# Mutational analysis of a nanobody against a DUF3168 domain-containing protein

The nanobody covered a surface of its target, a DUF3168 domain-containing protein, formed by two helices, the loops that follow them and a short stretch of strand. Hydrophobic side chains lay there among polar and charged ones.

Target sequence: MIKPSITQELYDTIYFNLEKMCYTVYEKLPEEEVPYPFIVMGPIHKRHRNLKTAIGVICDVDIDVWGDSESRFSVDSIIDEIDSVTRINTDSWKFIKRINESDCQILHDNSTDHDLLHGVMSLVFESR

Starting nanobody sequence: EVQLVESGGGLVQAGGSLRLSCVASGITLENRVLAWYRQPPGNERDWVATIRRDGANYADSVKGRFTVSRDNAKNTLYLQMNSLEPEDTATYYCWDFQEQIWGQGTLVTVSS

Modelled complex:
């Protein structure tokens, strides 16, 4: 049996947990108009860490939360809820959030009649 | 140490009701995203219900029959199960999104 990679396990775990939390989640920005709010999970980037004990990897997780003016409270709540995660256990791996390397911010654009909110989350997890 | 402990399971007749409890230690449940899952005998865990700051959501199979709630003073998550059916027979687990941990589970058996 081919086992999923460390990044695939992490991606699948986060994606399914978000869906089971009843968030609307996509793998990429949808091409058609969809209701706000929603989440887009980008690909996970793996980096190797120089450890004395060999197998430490760092995974960068990019999460985008999109909303409009009617969903501002929901966008903020989604960001806070996701940002509160300090550890993730997959089938094969235990991940700890590197809080000092993680960041989130909310950007908005009101240059038109549409207020759009864009939560930009860059989360960093380390496996041990 | 963070722990979740479920209780309240047992044998119940179809059409009956049961309330499950999940007591947390090492964490405060207020404003957390929490969920109930169930594992029928010989099957995978299925999602049952989720409670968030601004509401609760339910699997279609339990909607209208089950209610999730929390009591912050007792640091306890509840699942009220009404109109139970034999298909609801399972081990029920609570799950905390922030810590990504499960409880030990409590067995519910619904007899016809």
């Amino acid at each position: 049996m081919i086992k999923p990679s460390i990044t695939q396990e992490l991606y699948d775990t986060i994606y399914f947990n978000l869906e089971k939390m009843c968030y609307t989640v996509y793998e990429k920005l949808p091409e058609e108009e969809v209701p706000y709010p929603f989440i887009v999970m980008g690909p996970i980037h793996k980096r190797h860490r120089n450890l004395k004990t060999a197998i430490g990897v760092i995974c960068d997780v990019d999460i985008d939360v999109w909303g409009d003016s009617e969903s501002r409270f929901s966008v903020d709540s989604i960001i806070d809820e996701i940002d509160s995660v300090t550890r993730i256990n997959t089938d094969s791996w235990k991940f700890i959030k590197r809080i000092n390397e993680s960041d989130c911010q909310i950007l908005h654009d009101n240059s038109t009649d549409h207020d759009l909110l864009h939560g930009v989350m860059s989360l960093v997890f380390e496996s041990r | 140490e963070v722990q979740l402990v479920e209780s309240g399971g047992g044998l119940v007749q179809a059409g009956g009701s049961l309330r499950l409890s999940c007591v947390a230690s090492g964490i405060t449940l207020e404003n957390r995203v929490l969920a109930w899952y169930r594992q029928p005998p010989g099957n995978e865990r299925d999602w049952v219900a989720t409670i968030r700051r601004d509401g609760a959501n339910y699997a279609d199979s339990v909607k209208g029959r089950f209610t999730v709630s929390r009591d912050n003073a007792k640091n306890t998550l509840y699942l009220q199960m009404n109109s139970l059916e034999p298909e609801d027979t399972a081990t029920y687990y609570c799950w905390d999104f922030q810590e990504q941990i499960w409880g030990q589970g409590t067995l519910v058996t619904v007899s016809s």

All structures and binding outcomes were computational predictions, and none was tested by experiment. Residues are numbered sequentially along each chain, without an antibody numbering scheme.

In the starting model, the binder's framework and CDR2 met target Lys20 to Tyr23, CDR1 touched Met21 and Glu81, and CDR3 lay against Asn17, Met21 and Ser84 to Ile88. Each round mutated the best design so far, called the reference, and was judged against it.

## 1. V33I

Once V33I was introduced, the binder was predicted to hold the target more loosely. Val33, in CDR1, had rested against target Met21 and Glu81, and the variant could not be placed reliably. Isoleucine adds only a methylene group, which suggested little spare room here.

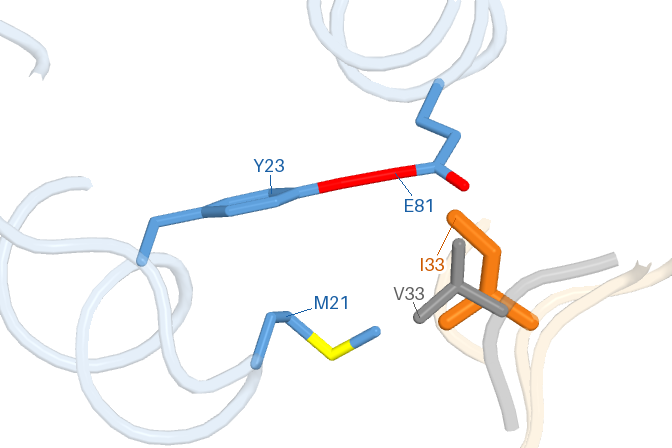
V33I is shown with target Met21, Tyr23 and Glu81, with the old side chain in gray, the new one in orange and target residues in blue. The close-ups each come from a single predicted structure, whose polar contacts are dashed; only those that persist from model to model count as bonds in the text.

## 2. W95R

The result for W95R was that predicted binding deteriorated. Trp95 of CDR3 had lain against target Asn17, and no dependable arrangement emerged with arginine. A flexible, charged chain was probably a poor substitute for the broad indole ring.

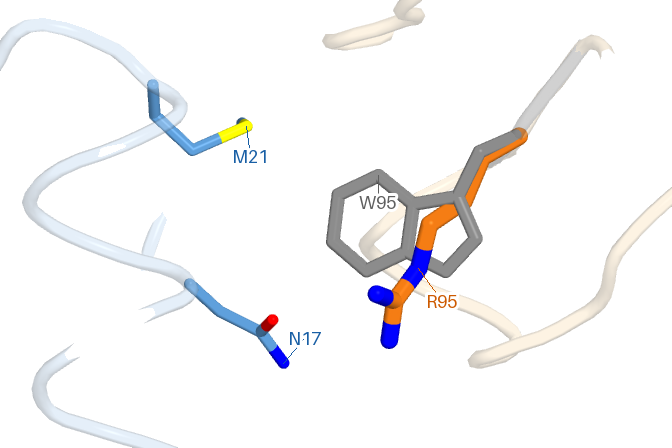
W95R is overlaid on the earlier design's pose, beside target Asn17 and Met21.

## 3. R52K/F97L

Predicted binding after R52K/F97L was weaker. Arg52 of CDR2 had hydrogen-bonded to the target's Met21 backbone and leaned on Tyr23, while Phe97 of CDR3 had covered Met21 and Val85. Although charge and hydrophobicity were conserved, the variant's placement was uncertain. Side-chain shape may have mattered, but neither mutation could be blamed individually.

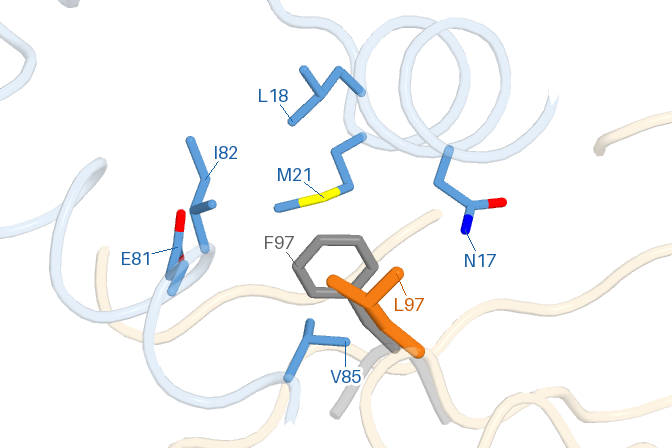
F97L is shown among target Asn17, Leu18, Met21, Glu81, Ile82 and Val85.

## 4. Q98T

For Q98T, predicted affinity was higher, and the variant became the reference. Gln98 of CDR3 had touched target Ser84 and formed a main-chain hydrogen bond with Thr86. Threonine lacked that bond in this model, but both touched and hydrogen-bonded to Ser84, plausibly because its short side chain held a hydroxyl close by. In CDR2, Arg52 gained a hydrogen bond to target Tyr23, while Thr50 and Arg53 reached target Cys22 and Phe73, respectively.

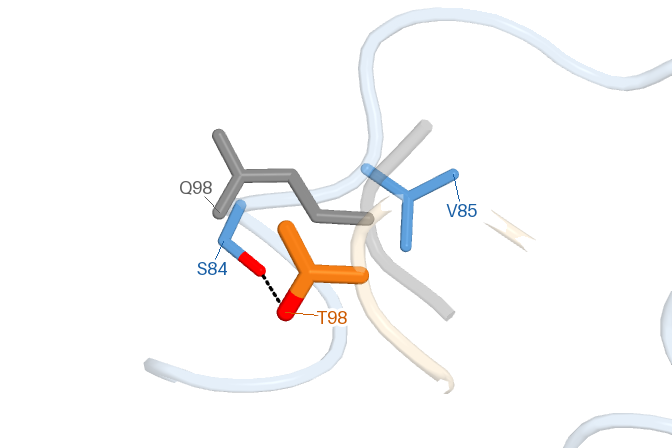
Q98T is shown beside target Ser84 and Val85.

## 5. N31Q

With N31Q in place, the binder was predicted to hold the target about as before, and the mutation was not kept. Both amides at this CDR1 position only grazed target Glu81, so the extra length apparently offered little.

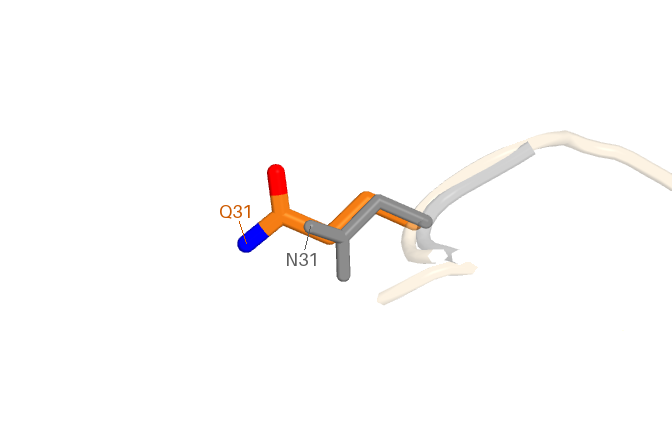
N31Q is shown with no target residue near enough to be drawn.

## 6. Q100Y

The finding for Q100Y was that predicted binding deteriorated sharply. Gln100 of CDR3 had hydrogen-bonded to target Asn17. Tyrosine gave no trustworthy complex in this background, so the contacts could not explain the size of the loss.

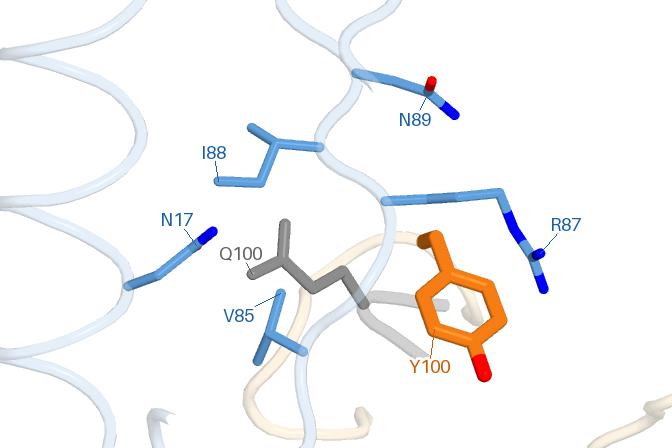
Q100Y is overlaid on the earlier design's pose, with target Asn17, Val85, Arg87, Ile88 and Asn89.

## 7. D54H

Modelled binding after D54H was far weaker. Asp54 of CDR2 had hydrogen-bonded to target Tyr23 and Ser74 and touched Phe73. The variant had no well-defined position, perhaps because a bulkier imidazole could not replace a compact carboxylate as an acceptor for those hydroxyl groups.

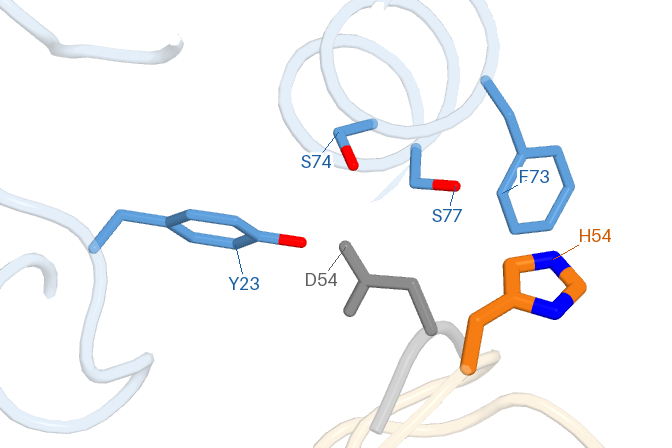
D54H is overlaid on the earlier design's pose, near target Tyr23, Phe73, Ser74 and Ser77.

## 8. N57L

For N57L, computed affinity was higher, and the mutation joined Q98T in the reference. This CDR2 position lay against target Cys22 before and after, and leucine may have suited that fairly nonpolar neighbour better. Binder Arg52 gained a hydrogen bond to the Cys22 backbone, and Gln100 settled against target Asn17. However, binder Arg53 lost its contacts with target Ser77, and Asp54 its bond to Tyr23.

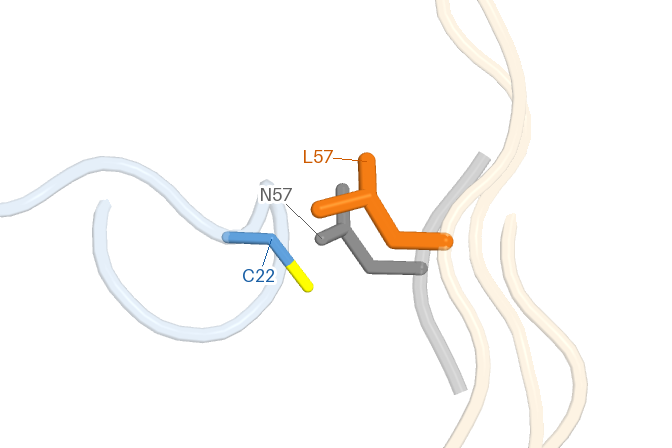
N57L is shown against target Cys22.

## 9. Q100M

Once Q100M was introduced, the binder was predicted to hold the target more tightly, and the mutation was carried forward. Methionine gave up the hydrogen bond to target Asn17 but stayed against that residue and reached Val85 and Ile88. Its flexible, nonpolar chain probably suited this hydrophobic patch, while binder Trp95 took over hydrogen bonding to Asn17.

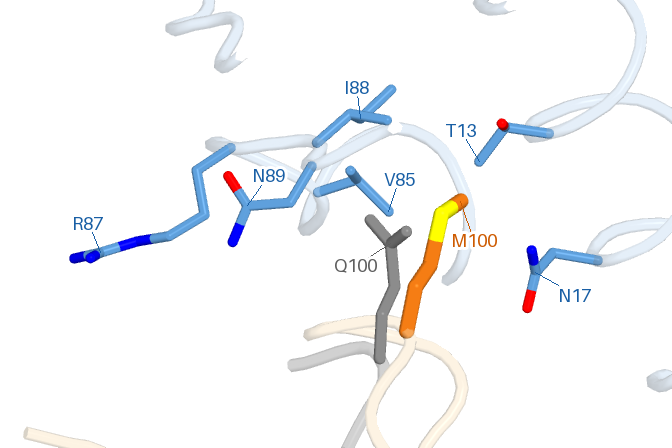
Q100M is shown with target Thr13, Asn17, Val85, Arg87, Ile88 and Asn89.

## 10. R52Y

The result for R52Y was a steep deterioration in predicted binding. Binder Arg52 had hydrogen-bonded to the backbone of target Met21 and Cys22 and to Tyr23, on which it also rested. The variant could not be positioned with confidence. A rigid phenol presumably lacked the reach and multiple donors with which arginine engaged this loop.

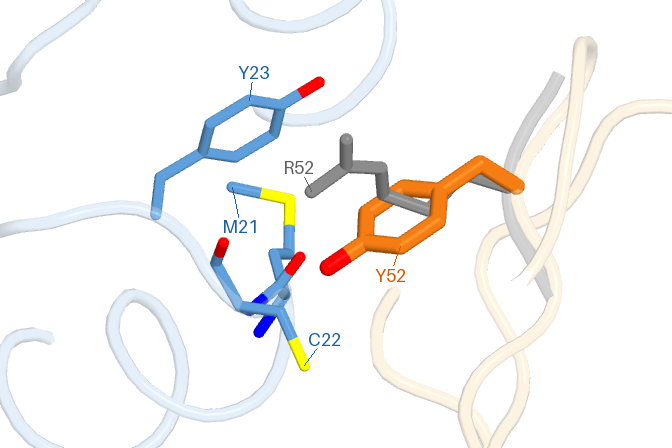
R52Y is overlaid on the earlier design's pose, beside target Met21, Cys22 and Tyr23.

## 11. L57H/M100Y

Predicted binding after L57H/M100Y was stronger, and both mutations entered the reference. His57 kept the contact with target Cys22. Tyr100 left Val85 but spread across target Thr13, Asn17, Arg87, Ile88 and Asn89, hydrogen-bonding to Asn17 and, through its own backbone, to Asn89. Binder Ala35 met target Met21, and Trp47 engaged Lys20. Binder Tyr37 and Thr50 parted from Lys20 and Cys22, respectively, and Arg52 lost its bond to Tyr23.

Tyrosine had fared badly in round 6, when binder position 57 was asparagine, so its effect appeared to depend on the background. The gain could be assigned only to the pair.

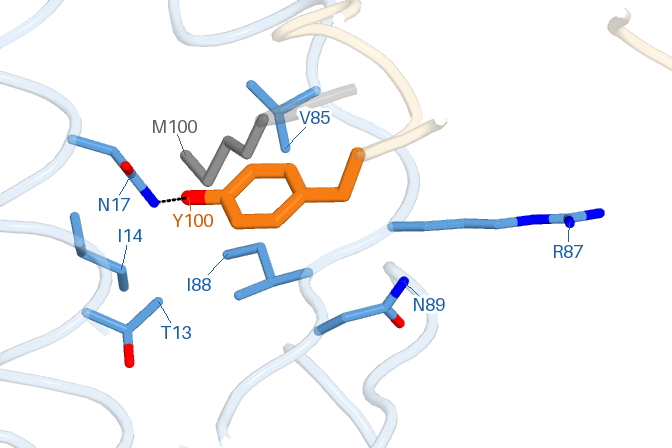
M100Y is shown with target Thr13, Ile14, Asn17, Val85 and Arg87 to Asn89.

## 12. R52L

For R52L, expected affinity was much lower. Binder Arg52 had still bonded to the target's Met21 backbone and lain against Tyr23, and leucine yielded no reliable complex. Its side chain cannot donate a hydrogen bond, which suggested that nonpolar contact alone was insufficient here.

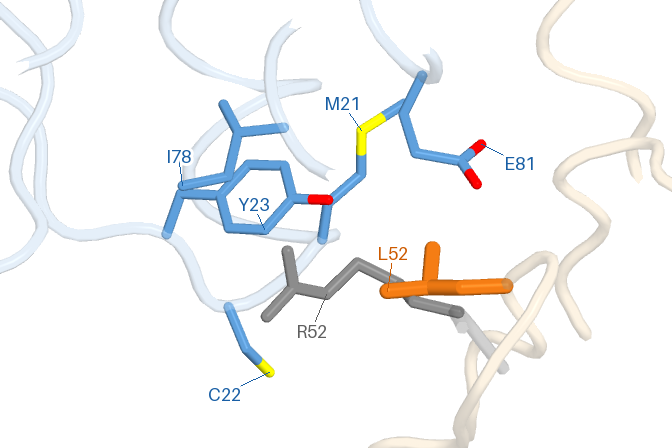
R52L is shown with target Met21, Cys22, Tyr23, Ile78 and Glu81.

## 13. A35M

With A35M in place, the binder was predicted to hold the target far more loosely. Ala35 of CDR1 had touched target Met21, whereas methionine met Lys20. Binder Trp47 lost its bond to the Lys20 backbone, and Thr50 and Arg53 lost their packing against target Met21 and Glu81, respectively. The larger residue probably crowded its neighbours, and new hydrogen bonds from binder Arg52 and Tyr100 did not compensate.

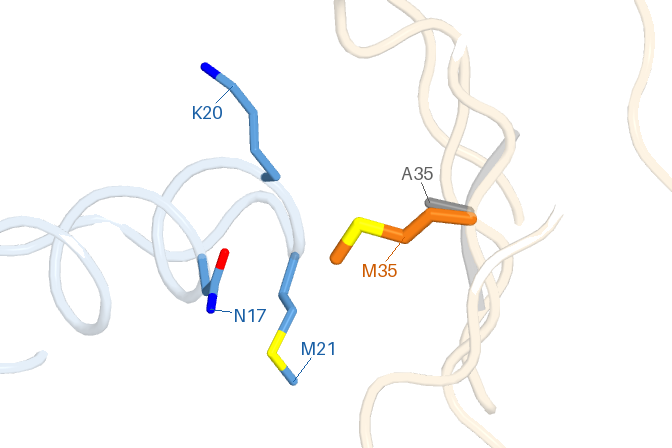
A35M is shown beside target Asn17, Lys20 and Met21.

## 14. R52W/Y100F

The finding for R52W/Y100F was that predicted binding deteriorated severely. The binder lost both the guanidinium that had bonded to the target's Met21 backbone and the hydroxyl that had bonded to Asn17, and no credible placement remained. Earlier replacements of Arg52 made that mutation a likely contributor, but the effects were not separated.

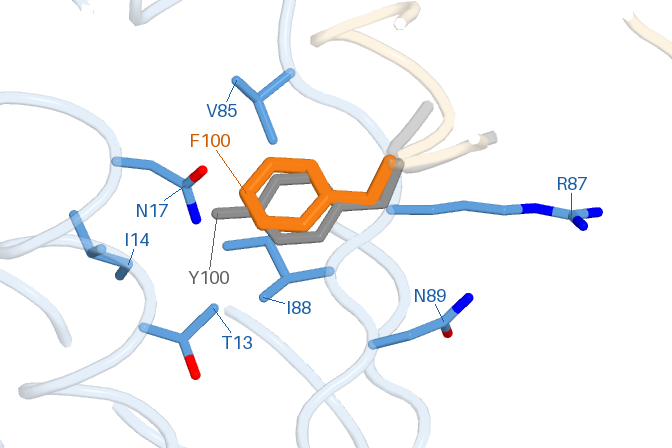
Y100F is shown with target Thr13, Ile14, Asn17, Val85 and Arg87 to Asn89.

## 15. R53H/Y100M

Computed binding after R53H/Y100M was far weaker. Arg53 of CDR2 had formed a salt bridge with target Asp80 and contacted Glu81. Histidine lost the bridge, instead hydrogen-bonding to Tyr23 and Glu81 and touching Phe73, Ser74 and Ser77. Binder Met100 returned to its round 9 contacts, giving up target Thr13, Arg87 and Asn89, while binder Tyr37 and Trp95 replaced Trp47 against Lys20. Since methionine had served well earlier, the lost charge pair was a plausible cause, though never tested alone.

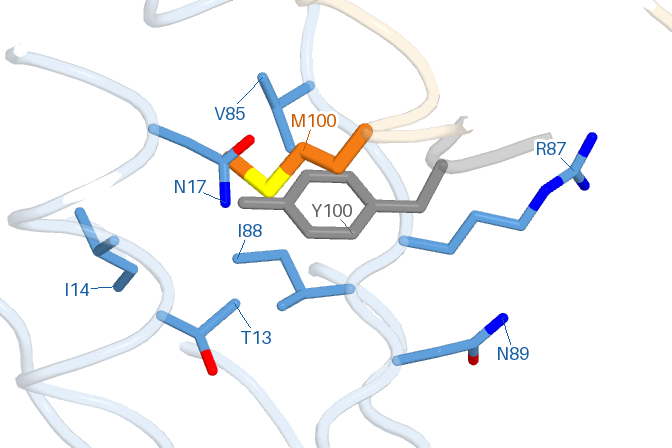
Y100M is shown with target Thr13, Ile14, Asn17, Val85 and Arg87 to Asn89.

## 16. Y100N

For Y100N, predicted affinity was much lower. Binder Tyr100 had spanned the target's first helix and its strand, and the asparagine variant could not be placed reliably. The short amide may have failed to replace the ring's contacts.

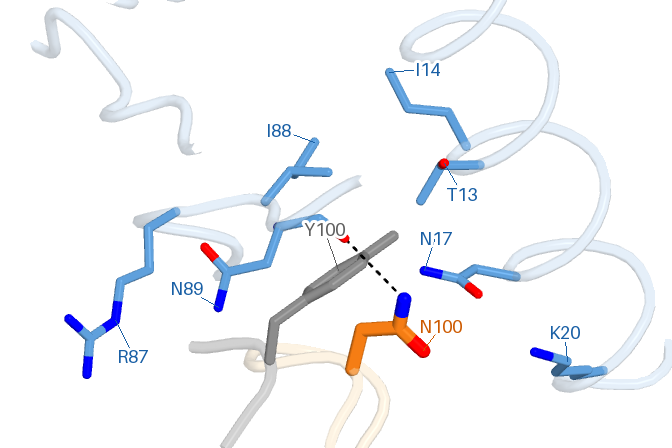
Y100N is shown with target Thr13, Ile14, Asn17, Lys20 and Arg87 to Asn89.

## 17. Y100D

Once Y100D was introduced, the binder was predicted to hold the target about as before, and the reference stood. Aspartate covered less surface but kept the Ile88 contact and the hydrogen bonds to target Asn17 and Asn89, adding one to the Asn89 backbone. Binder Tyr37, Thr50 and Arg52 regained contacts as Ala35 and Trp47 lost some. Polar bonding may have offset the missing ring, although the contacts did not explain why the similarly sized asparagine fared so differently.

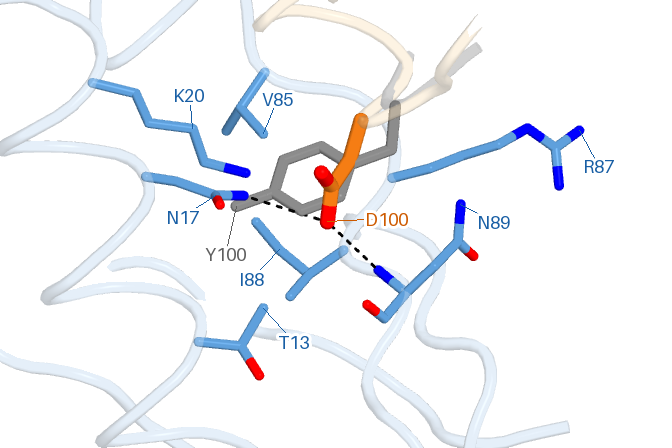
Y100D is shown with target Thr13, Asn17, Lys20, Val85 and Arg87 to Asn89.

## The resulting design and the target's preferences

The best design came from round 11. It carried N57H/Q98T/Q100Y relative to the start, had a confidently modelled interface and was predicted to bind far better than the starting nanobody.

Final sequence: EVQLVESGGGLVQAGGSLRLSCVASGITLENRVLAWYRQPPGNERDWVATIRRDGAHYADSVKGRFTVSRDNAKNTLYLQMNSLEPEDTATYYCWDFTEYIWGQGTLVTVSS

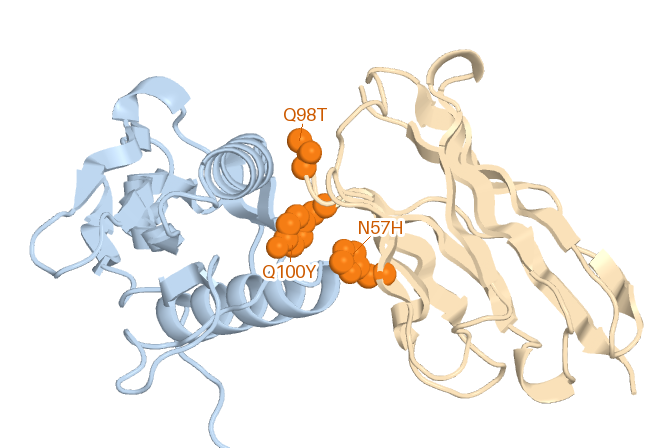
The final complex is shown with the target in pale blue, the binder in pale orange and side chains that differ from the start as orange spheres.

The predictions favored a close hydrophobic fit around target Met21, supplied by small residues at binder positions 33 and 35 and by the aromatic Trp95 and Phe97. Beside this core, binder Trp47, Thr50 and Arg52 hydrogen-bonded to the target backbone at Lys20 and Met21. The models also favored aspartate at binder position 54 and, less certainly, arginine at 53 opposite target Asp80.

Gains came with threonine at binder position 98 beside target Ser84, and with leucine at 57 against Cys22, or histidine there when paired with Tyr100. Position 100 accepted methionine for nonpolar packing or, alongside His57, tyrosine or aspartate bonding to target Asn17 and Asn89.

The predictions argued against enlarging binder Val33 or Ala35, and against arginine at 95, histidine at 54 and asparagine at 100. Tyrosine at 100 was disfavored while Asn57 remained. Most consistently, they favored keeping Arg52, since every variant that replaced it, alone or in a pair, was predicted to bind more weakly.